User: The target is a polymerase beta nucleotidyltransferase domain-containing protein from the Patescibacteria group: MLNKNIIGQINKIVFRFLDPKRDKVFIFGSRASDKAMKFSDIDIGIETKRKIRGSTIEEIKELFEESDIPYTVDVVDFSDVSDKFKKVAKQKVIYLN
The starting binder is a nanobody: EVQLVESGGGVVQPGGSLRLSCAASGSISSNYRMAWYRQAPGKQRELVALIFSDGDTYSADSVKGRFTISRVNAKDTVYLQMNSLRPEDTALYYCYMADLEGGDYPDYWGQGTLVTVSS

Predicted structure:
Amino acid sequence: MLNKNIIGQINKIVFRFLDPKRDKVFIFGSRASDKAMKFSDIDIGIETKRKIRGSTIEEIKELFEESDIPYTVDVVDFSDVSDKFKKVAKQKVIYLN
Amino acid sequence: EVQLVESGGGVVQPGGSLRLSCAASGSISSNYRMAWYRQAPGKQRELVALIFSDGDTYSADSVKGRFTISRVNAKDTVYLQMNSLRPEDTALYYCYMADLEGGDYPDYWGQGTLVTVSS
């Protein structure tokens, strides 16, 4: 379970690089489906109408690594994944915006 | 329609200091970030430091405490103060700007300035 403080930190970091009015950002994977182990990664999905540059993904990951968040945060650009992966992963998500 | 021009690169001995600058010109929005990246021969380009329009900064672990990114009051020039330089800091250093107000999130790269740390 992620508390509001952790979700707030994720939100603050991600939206330094993305626009909450134009971009969709969500938690997926085990943390979204109530199957998280105590130290499970946090999986963040990004969905935009345009292709996000690799440098932006790297910068977001760097800020998560330097943050006080006590979990490994993985960031996935959903504009770059297969439709099959997208359908499975988005069956259960928690939107940040 | 933003141009970035780096300067300040050169050859310096280990332990030395350099100050890189990046002058931005053109149609600069009010919501952007600027960064320094570097690329050593045969290696992937890596993030060195970021500065946001509100003045917040971040630095990569490899340079934390040695390099400082900053901006002048006029907001169109950023600096990278590089102290305690090591041979592994040798790289081509690029200025980068990402505009959050453009429709496609436009970004811009400078041509790069070479830093060589060598005895």
Where do they meet?

Advisor: On the target's helical residues Arg16, Phe17 and Ser55 to Glu66, and its loops around Arg22 and Arg50. The nanobody uses its three CDR loops and some framework. Numbering is sequential along each chain, with no antibody scheme. All structures and binding effects here come from prediction rather than experiment. Each candidate is compared with the reference, the best binder so far.

User: Is the serine 59 to glycine variant predicted to bind more strongly?

Advisor: No, about as well, so the reference stays. Ser59 in CDR2 only grazes the target's Glu66 and glycine makes no steady contact, so little seems at stake.

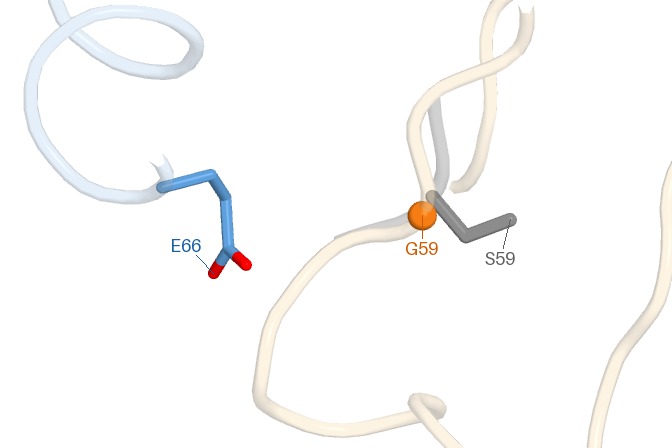
Serine 59 to glycine near Glu66, with the old side chain gray, the new orange and target residues blue. Each close-up shows one of several predicted models, with close polar atoms joined by dashes; the text counts only contacts that most of the models share.

User: Is aspartate 56 to tyrosine an improvement or a regression?

Advisor: A predicted improvement, and the new reference. This CDR2 position gives up a salt bridge with the target's Arg16 but still packs against it, while the binder's Glu101 gains a backbone hydrogen bond to the target's Arg22. The binder's Asp54 already pairs with Arg16, so a second acid may be unnecessary.

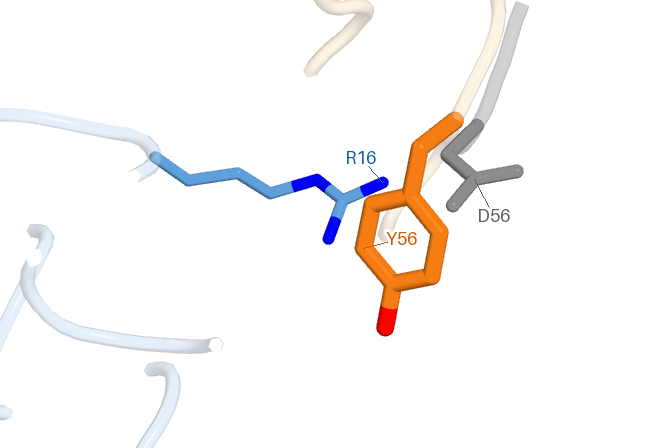
Aspartate 56 to tyrosine, with the target's Arg16.

User: Does glycine 103 to aspartate give better predicted affinity?

Advisor: No, about equal, and it is not kept. Either residue at this CDR3 position merely brushes the target's Arg22 and Arg50, so the added charge finds no partner.

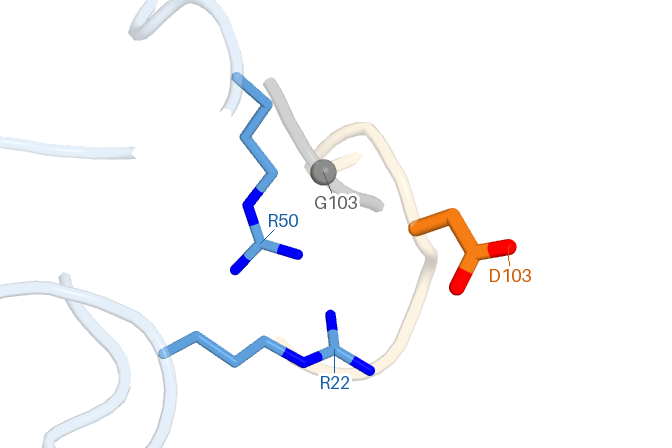
Glycine 103 to aspartate, with the target's Arg22 and Arg50.

User: Do arginine 33 to lysine, phenylalanine 52 to methionine and tyrosine 96 to asparagine together compromise binding?

Advisor: Yes, predicted binding falls, so the reference stands. In CDR1, Lys33 keeps the salt bridge to the target's Glu59 but loses arginine's packing on Phe17 and hydrogen bond to Thr56. Met52 in CDR2 lets go of the target's Leu63, and Asn96 in CDR3 loses the target's Ser55. Any of these could contribute.

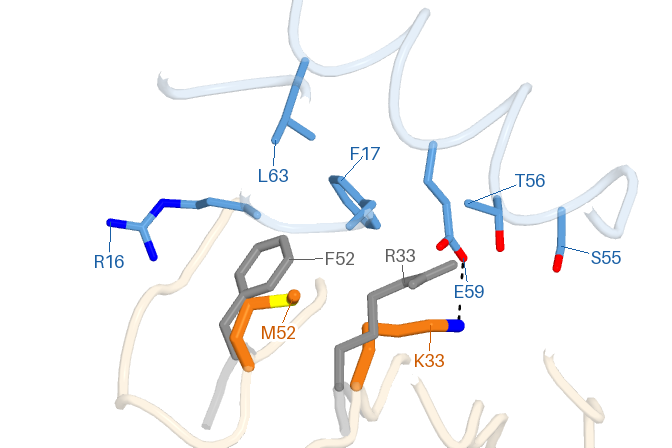
Arginine 33 to lysine and phenylalanine 52 to methionine, with the target's Phe17, Thr56, Glu59 and Leu63.

User: True or false: tyrosine 56 to leucine, tyrosine 96 to glycine and tyrosine 105 to lysine would boost affinity.

Advisor: False; predicted affinity drops sharply, and the candidate is discarded. No reliable binding pose emerges. In the reference, Tyr56 touches the target's Arg16 and Tyr96 its Ser55, while Tyr105 in CDR3 rests on the target's Leu18 and Ile52 and hydrogen bonds to Asp23 and the Asp19 backbone. The three losses cannot be separated.

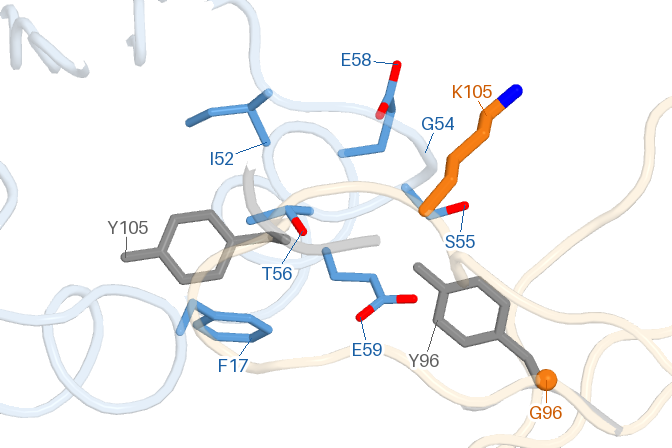
Tyrosine 105 to lysine and tyrosine 96 to glycine, overlaid on the reference pose near the target's Ile52 and Ser55.

User: Do tyrosine 58 to phenylalanine, aspartate 104 to serine and tyrosine 105 to serine make a stronger binder?

Advisor: No, a weaker one by prediction, so none is kept. Phe58 in CDR2 retains its packing but lacks the hydroxyl that bonded to the target's Glu62. Ser104 loses hold of the target's Arg53. Ser105 makes a backbone hydrogen bond there instead, but abandons the target's Leu18, Asp19, Asp23 and Ile52. The cost may be shared.

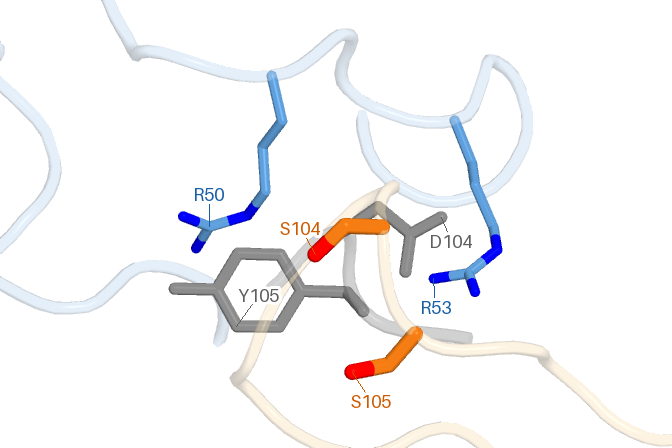
Tyrosine 105 and aspartate 104 to serine, with the reference overlaid on the new pose near the target's Arg50 and Arg53.

User: Is arginine 33 to leucine an improvement or a regression?

Advisor: A large predicted regression, with no dependable pose, so Arg33 stays. Arginine packs on the target's Phe17, hydrogen bonds to Thr56 and pairs with Glu59. Leucine can make neither polar interaction, which probably explains the loss.

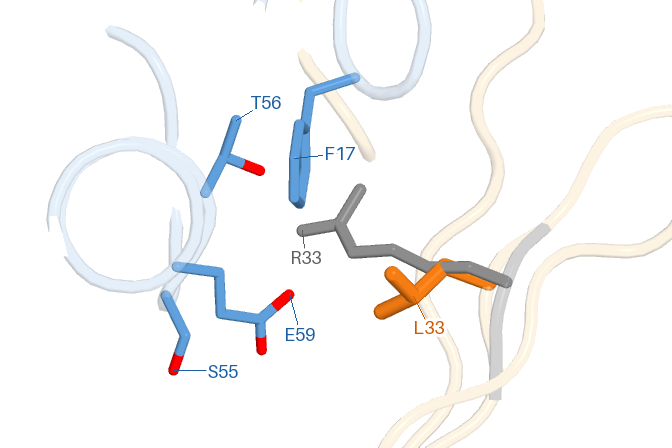
Arginine 33 to leucine, overlaid on the reference pose near the target's Phe17, Thr56 and Glu59.

User: Does aspartate 107 to asparagine give better affinity?

Advisor: No, about equal in the prediction, and it is not adopted. Asp107 in CDR3 only skims the target's Arg53 to Ser55, whereas asparagine packs on Arg53. The charge appears dispensable here.

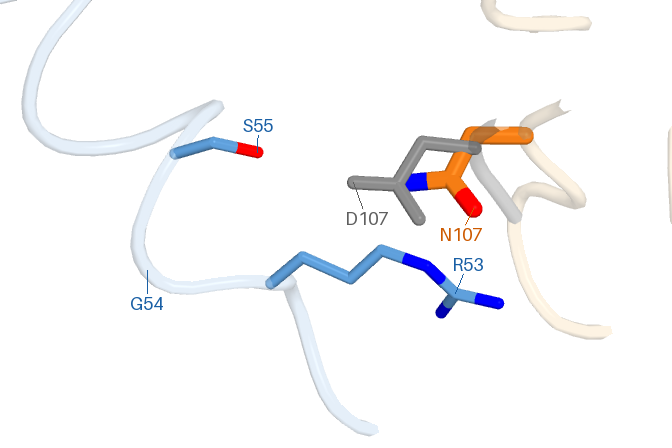
Aspartate 107 to asparagine, with the target's Arg53, Gly54 and Ser55.

User: Does aspartate 104 to tyrosine compromise binding?

Advisor: Yes, it is predicted to, so Asp104 remains. Tyrosine leans on the target's Arg50, giving up packing and a backbone-to-backbone hydrogen bond with Arg53. The binder's Glu101 also loses its bond to the target's Arg22, suggesting that the ring displaces CDR3.

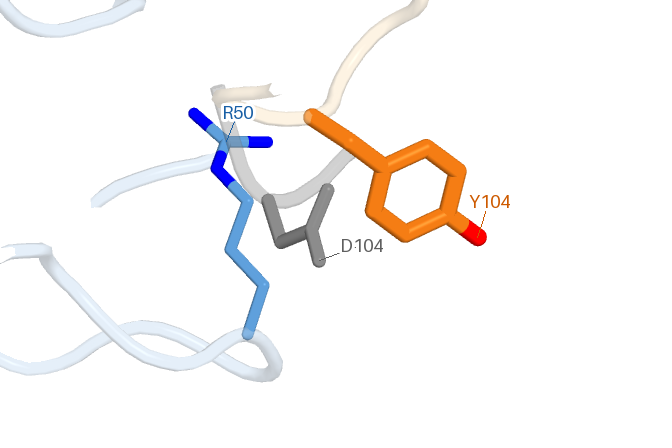
Aspartate 104 to tyrosine, with the reference overlaid on the new pose near the target's Arg50.

User: True or false: arginine 33 to tyrosine would boost affinity.

Advisor: False; predicted affinity plunges, no trustworthy pose is found, and the reference holds. Tyrosine can pack and hydrogen bond but, like leucine, cannot form a salt bridge with the target's Glu59. Arginine's charge and shape probably both matter.

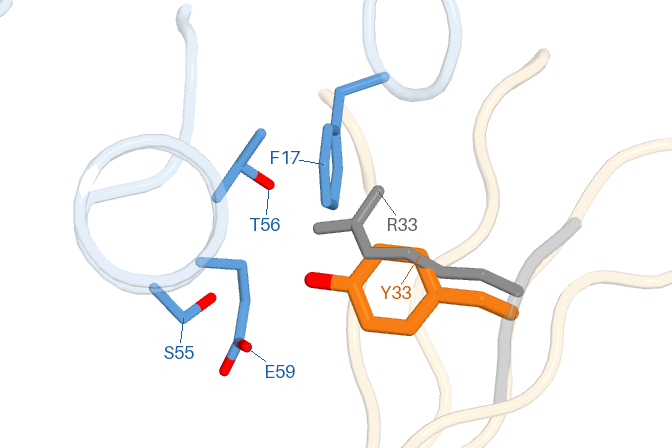
Arginine 33 to tyrosine, with the target's Phe17, Ser55, Thr56 and Glu59.

User: Do tyrosine 96 to leucine, leucine 100 to methionine and glycine 103 to aspartate make a stronger binder?

Advisor: Yes, stronger by prediction, and all three enter the reference. Met100 packs on the target's Phe17, and Asp103 now forms a salt bridge with the target's Lys49. Leu96 largely releases the target's Ser55, which the binder's Asp107 takes up. Asp103 alone made no difference, so the gain presumably involves the other substitutions or the combination.

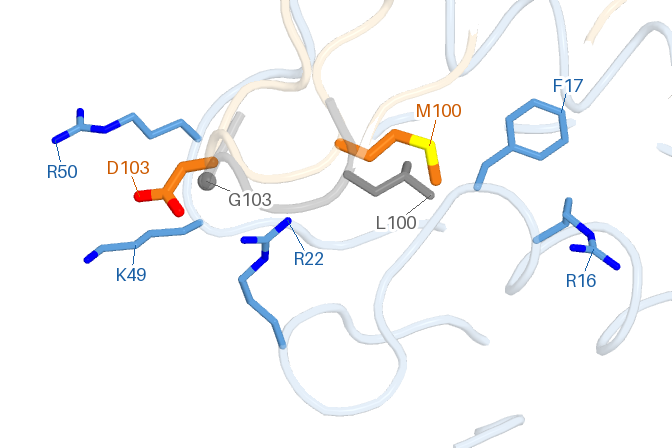
Glycine 103 to aspartate and leucine 100 to methionine, with the target's Phe17, Lys49 and Arg50.

User: Is tyrosine 58 to histidine an improvement or a regression?

Advisor: Neither; it is predicted to perform on par, and Tyr58 stays. Histidine still packs on the target's Leu63 and Glu66, and hydrogen bonds to Glu66 instead of Glu62. Either polar ring seems to suit this acidic stretch.

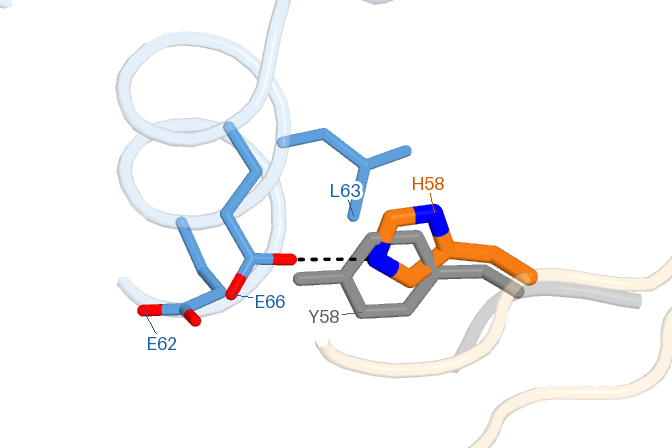
Tyrosine 58 to histidine, with the target's Glu62, Leu63 and Glu66.

User: Does aspartate 104 to glutamine give better affinity?

Advisor: No, predicted affinity is about equal, so the reference is unchanged. Glutamine loses a salt bridge with the target's Arg53 but adds hydrogen bonds to Arg50 and the Lys51 backbone. Unlike tyrosine or serine, it preserves the backbone pairing with Arg53, which may count for more than charge.

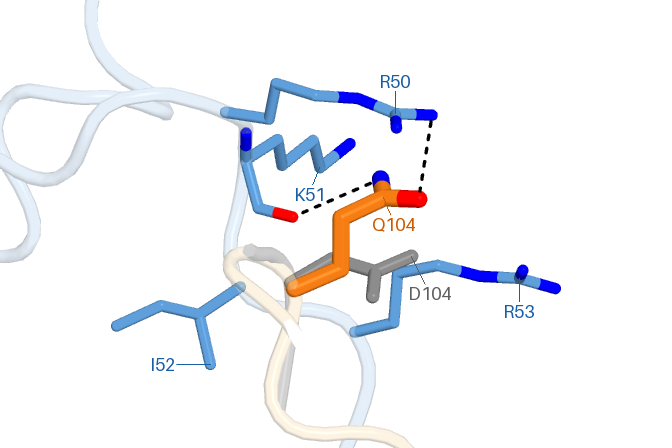
Aspartate 104 to glutamine, with the target's Arg50 to Arg53.

User: Does tyrosine 56 to serine compromise binding?

Advisor: No, it matches the reference in the prediction without replacing it. Serine hydrogen bonds to the target's Arg16 where tyrosine packed, and the binder's Asp54 loses its salt bridge there. Tyrosine's earlier gain may therefore owe more to removing the acid than to adding a ring.

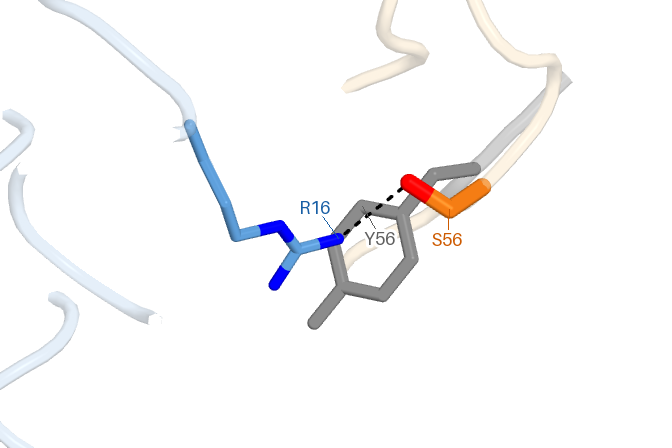
Tyrosine 56 to serine, with the target's Arg16.

User: True or false: phenylalanine 52 to leucine would boost affinity.

Advisor: False; predicted affinity goes down, so Phe52 stays. Phenylalanine packs on the target's Arg16 and Phe17, while leucine reaches only Arg16. Losing the contact between the aromatic rings is the likely cost.

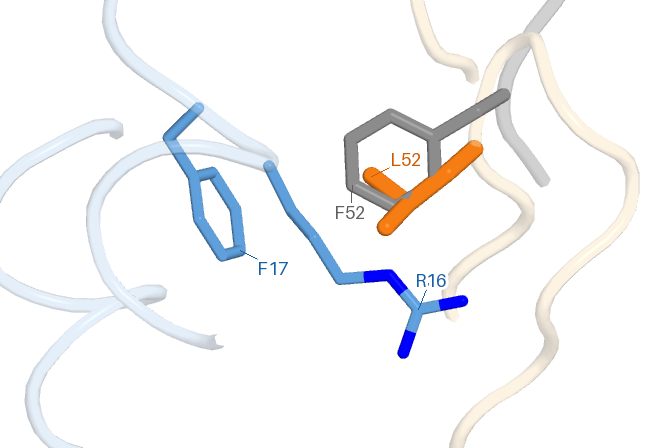
Phenylalanine 52 to leucine, with the target's Arg16 and Phe17.

User: Is the alanine 98 to threonine variant a stronger binder?

Advisor: Yes, it is predicted to be stronger and becomes the reference. Ala98 in CDR3 makes no lasting contact, whereas threonine hydrogen bonds to the target's Ser55, and the binder's Arg33 gains packing on the target's Thr56. These apparently outweigh the binder's Asp104 losing its packing and salt bridge with the target's Arg53.

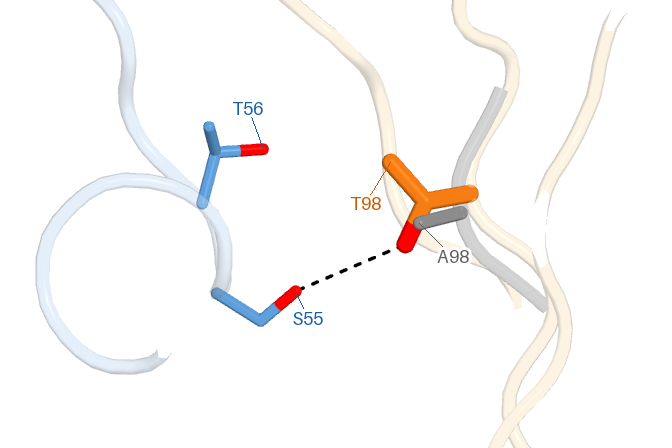
Alanine 98 to threonine, with the target's Ser55 and Thr56.

User: Together, are leucine 50 to lysine, phenylalanine 52 to isoleucine and threonine 98 to isoleucine an improvement or a regression?

Advisor: A severe predicted regression, without a credible pose, so none is retained. Leu50 and Phe52 in CDR2 both cover the target's Phe17. This candidate puts a charge by that nonpolar patch, removes a ring and loses the hydroxyl that bonds to the target's Ser55. Each is a plausible cause.

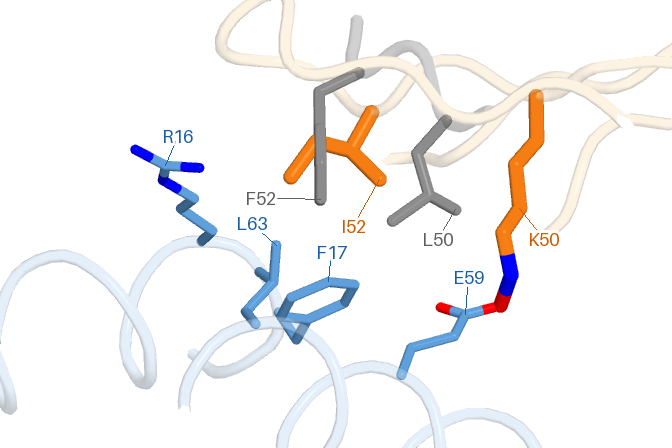
Leucine 50 to lysine and phenylalanine 52 to isoleucine, with the target's Arg16, Phe17, Glu59 and Leu63.

User: Do tyrosine 56 to aspartate, leucine 96 to tyrosine and methionine 100 to leucine give better affinity?

Advisor: No, far poorer predicted affinity and no reliable pose, so the reference stands. In the reference, Tyr56 packs on the target's Arg16 and Met100 on its Phe17, while Leu96 hardly touches the target. Yet all three substitutions restore starting residues, so contacts alone do not explain so large a fall.

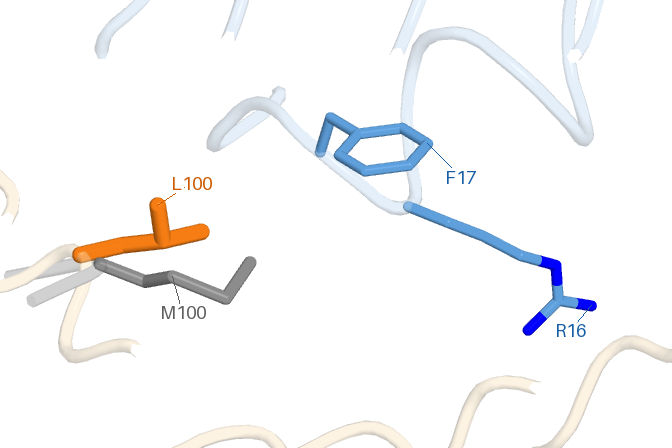
Methionine 100 to leucine, with the target's Arg16 and Phe17.

User: Which design is best overall?

Advisor: The one carrying Tyr56, Leu96, Thr98, Met100 and Asp103, predicted to bind far better than the start, with a confidently modelled interface: EVQLVESGGGVVQPGGSLRLSCAASGSISSNYRMAWYRQAPGKQRELVALIFSDGYTYSADSVKGRFTISRVNAKDTVYLQMNSLRPEDTALYYCLMTDMEGDDYPDYWGQGTLVTVSS

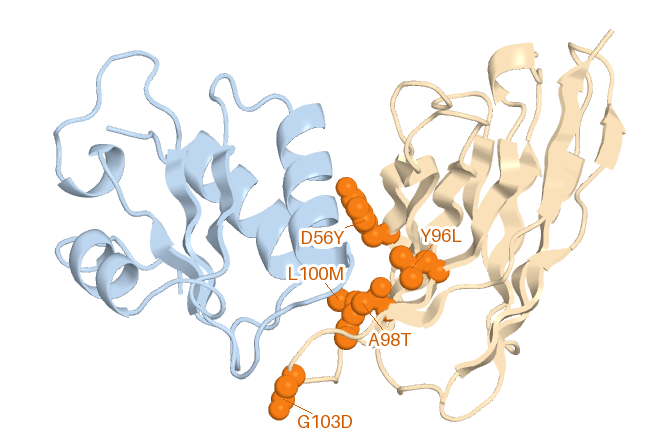
The final complex, with the target pale blue, the binder pale orange and side chains that differ from the start as orange spheres.

User: What does this target want from a binder?

Advisor: The predictions favor arginine at binder position 33, spanning the target's Phe17, Thr56 and Glu59. They favor nonpolar cover for Phe17 from the binder's Leu50, Phe52 and Met100, with the best evidence for the ring at 52. Binder position 98 suits a small hydroxyl side chain facing the target's Ser55, position 56 a neutral polar residue beside its Arg16, and position 58 a hydrogen-bonding ring near its Glu62 and Glu66.

Along the target's loops, the best design has Asp103 paired with Lys49, CDR3 backbone bonds to Arg22, and Tyr105 against Leu18 and Asp23, though that tyrosine is only ever replaced alongside other residues. Binder positions 59 and 107 tolerate the small changes tried. The predictions argue against leucine or tyrosine at 33, leucine at 52 and tyrosine at 104, and against assuming that another salt bridge always helps.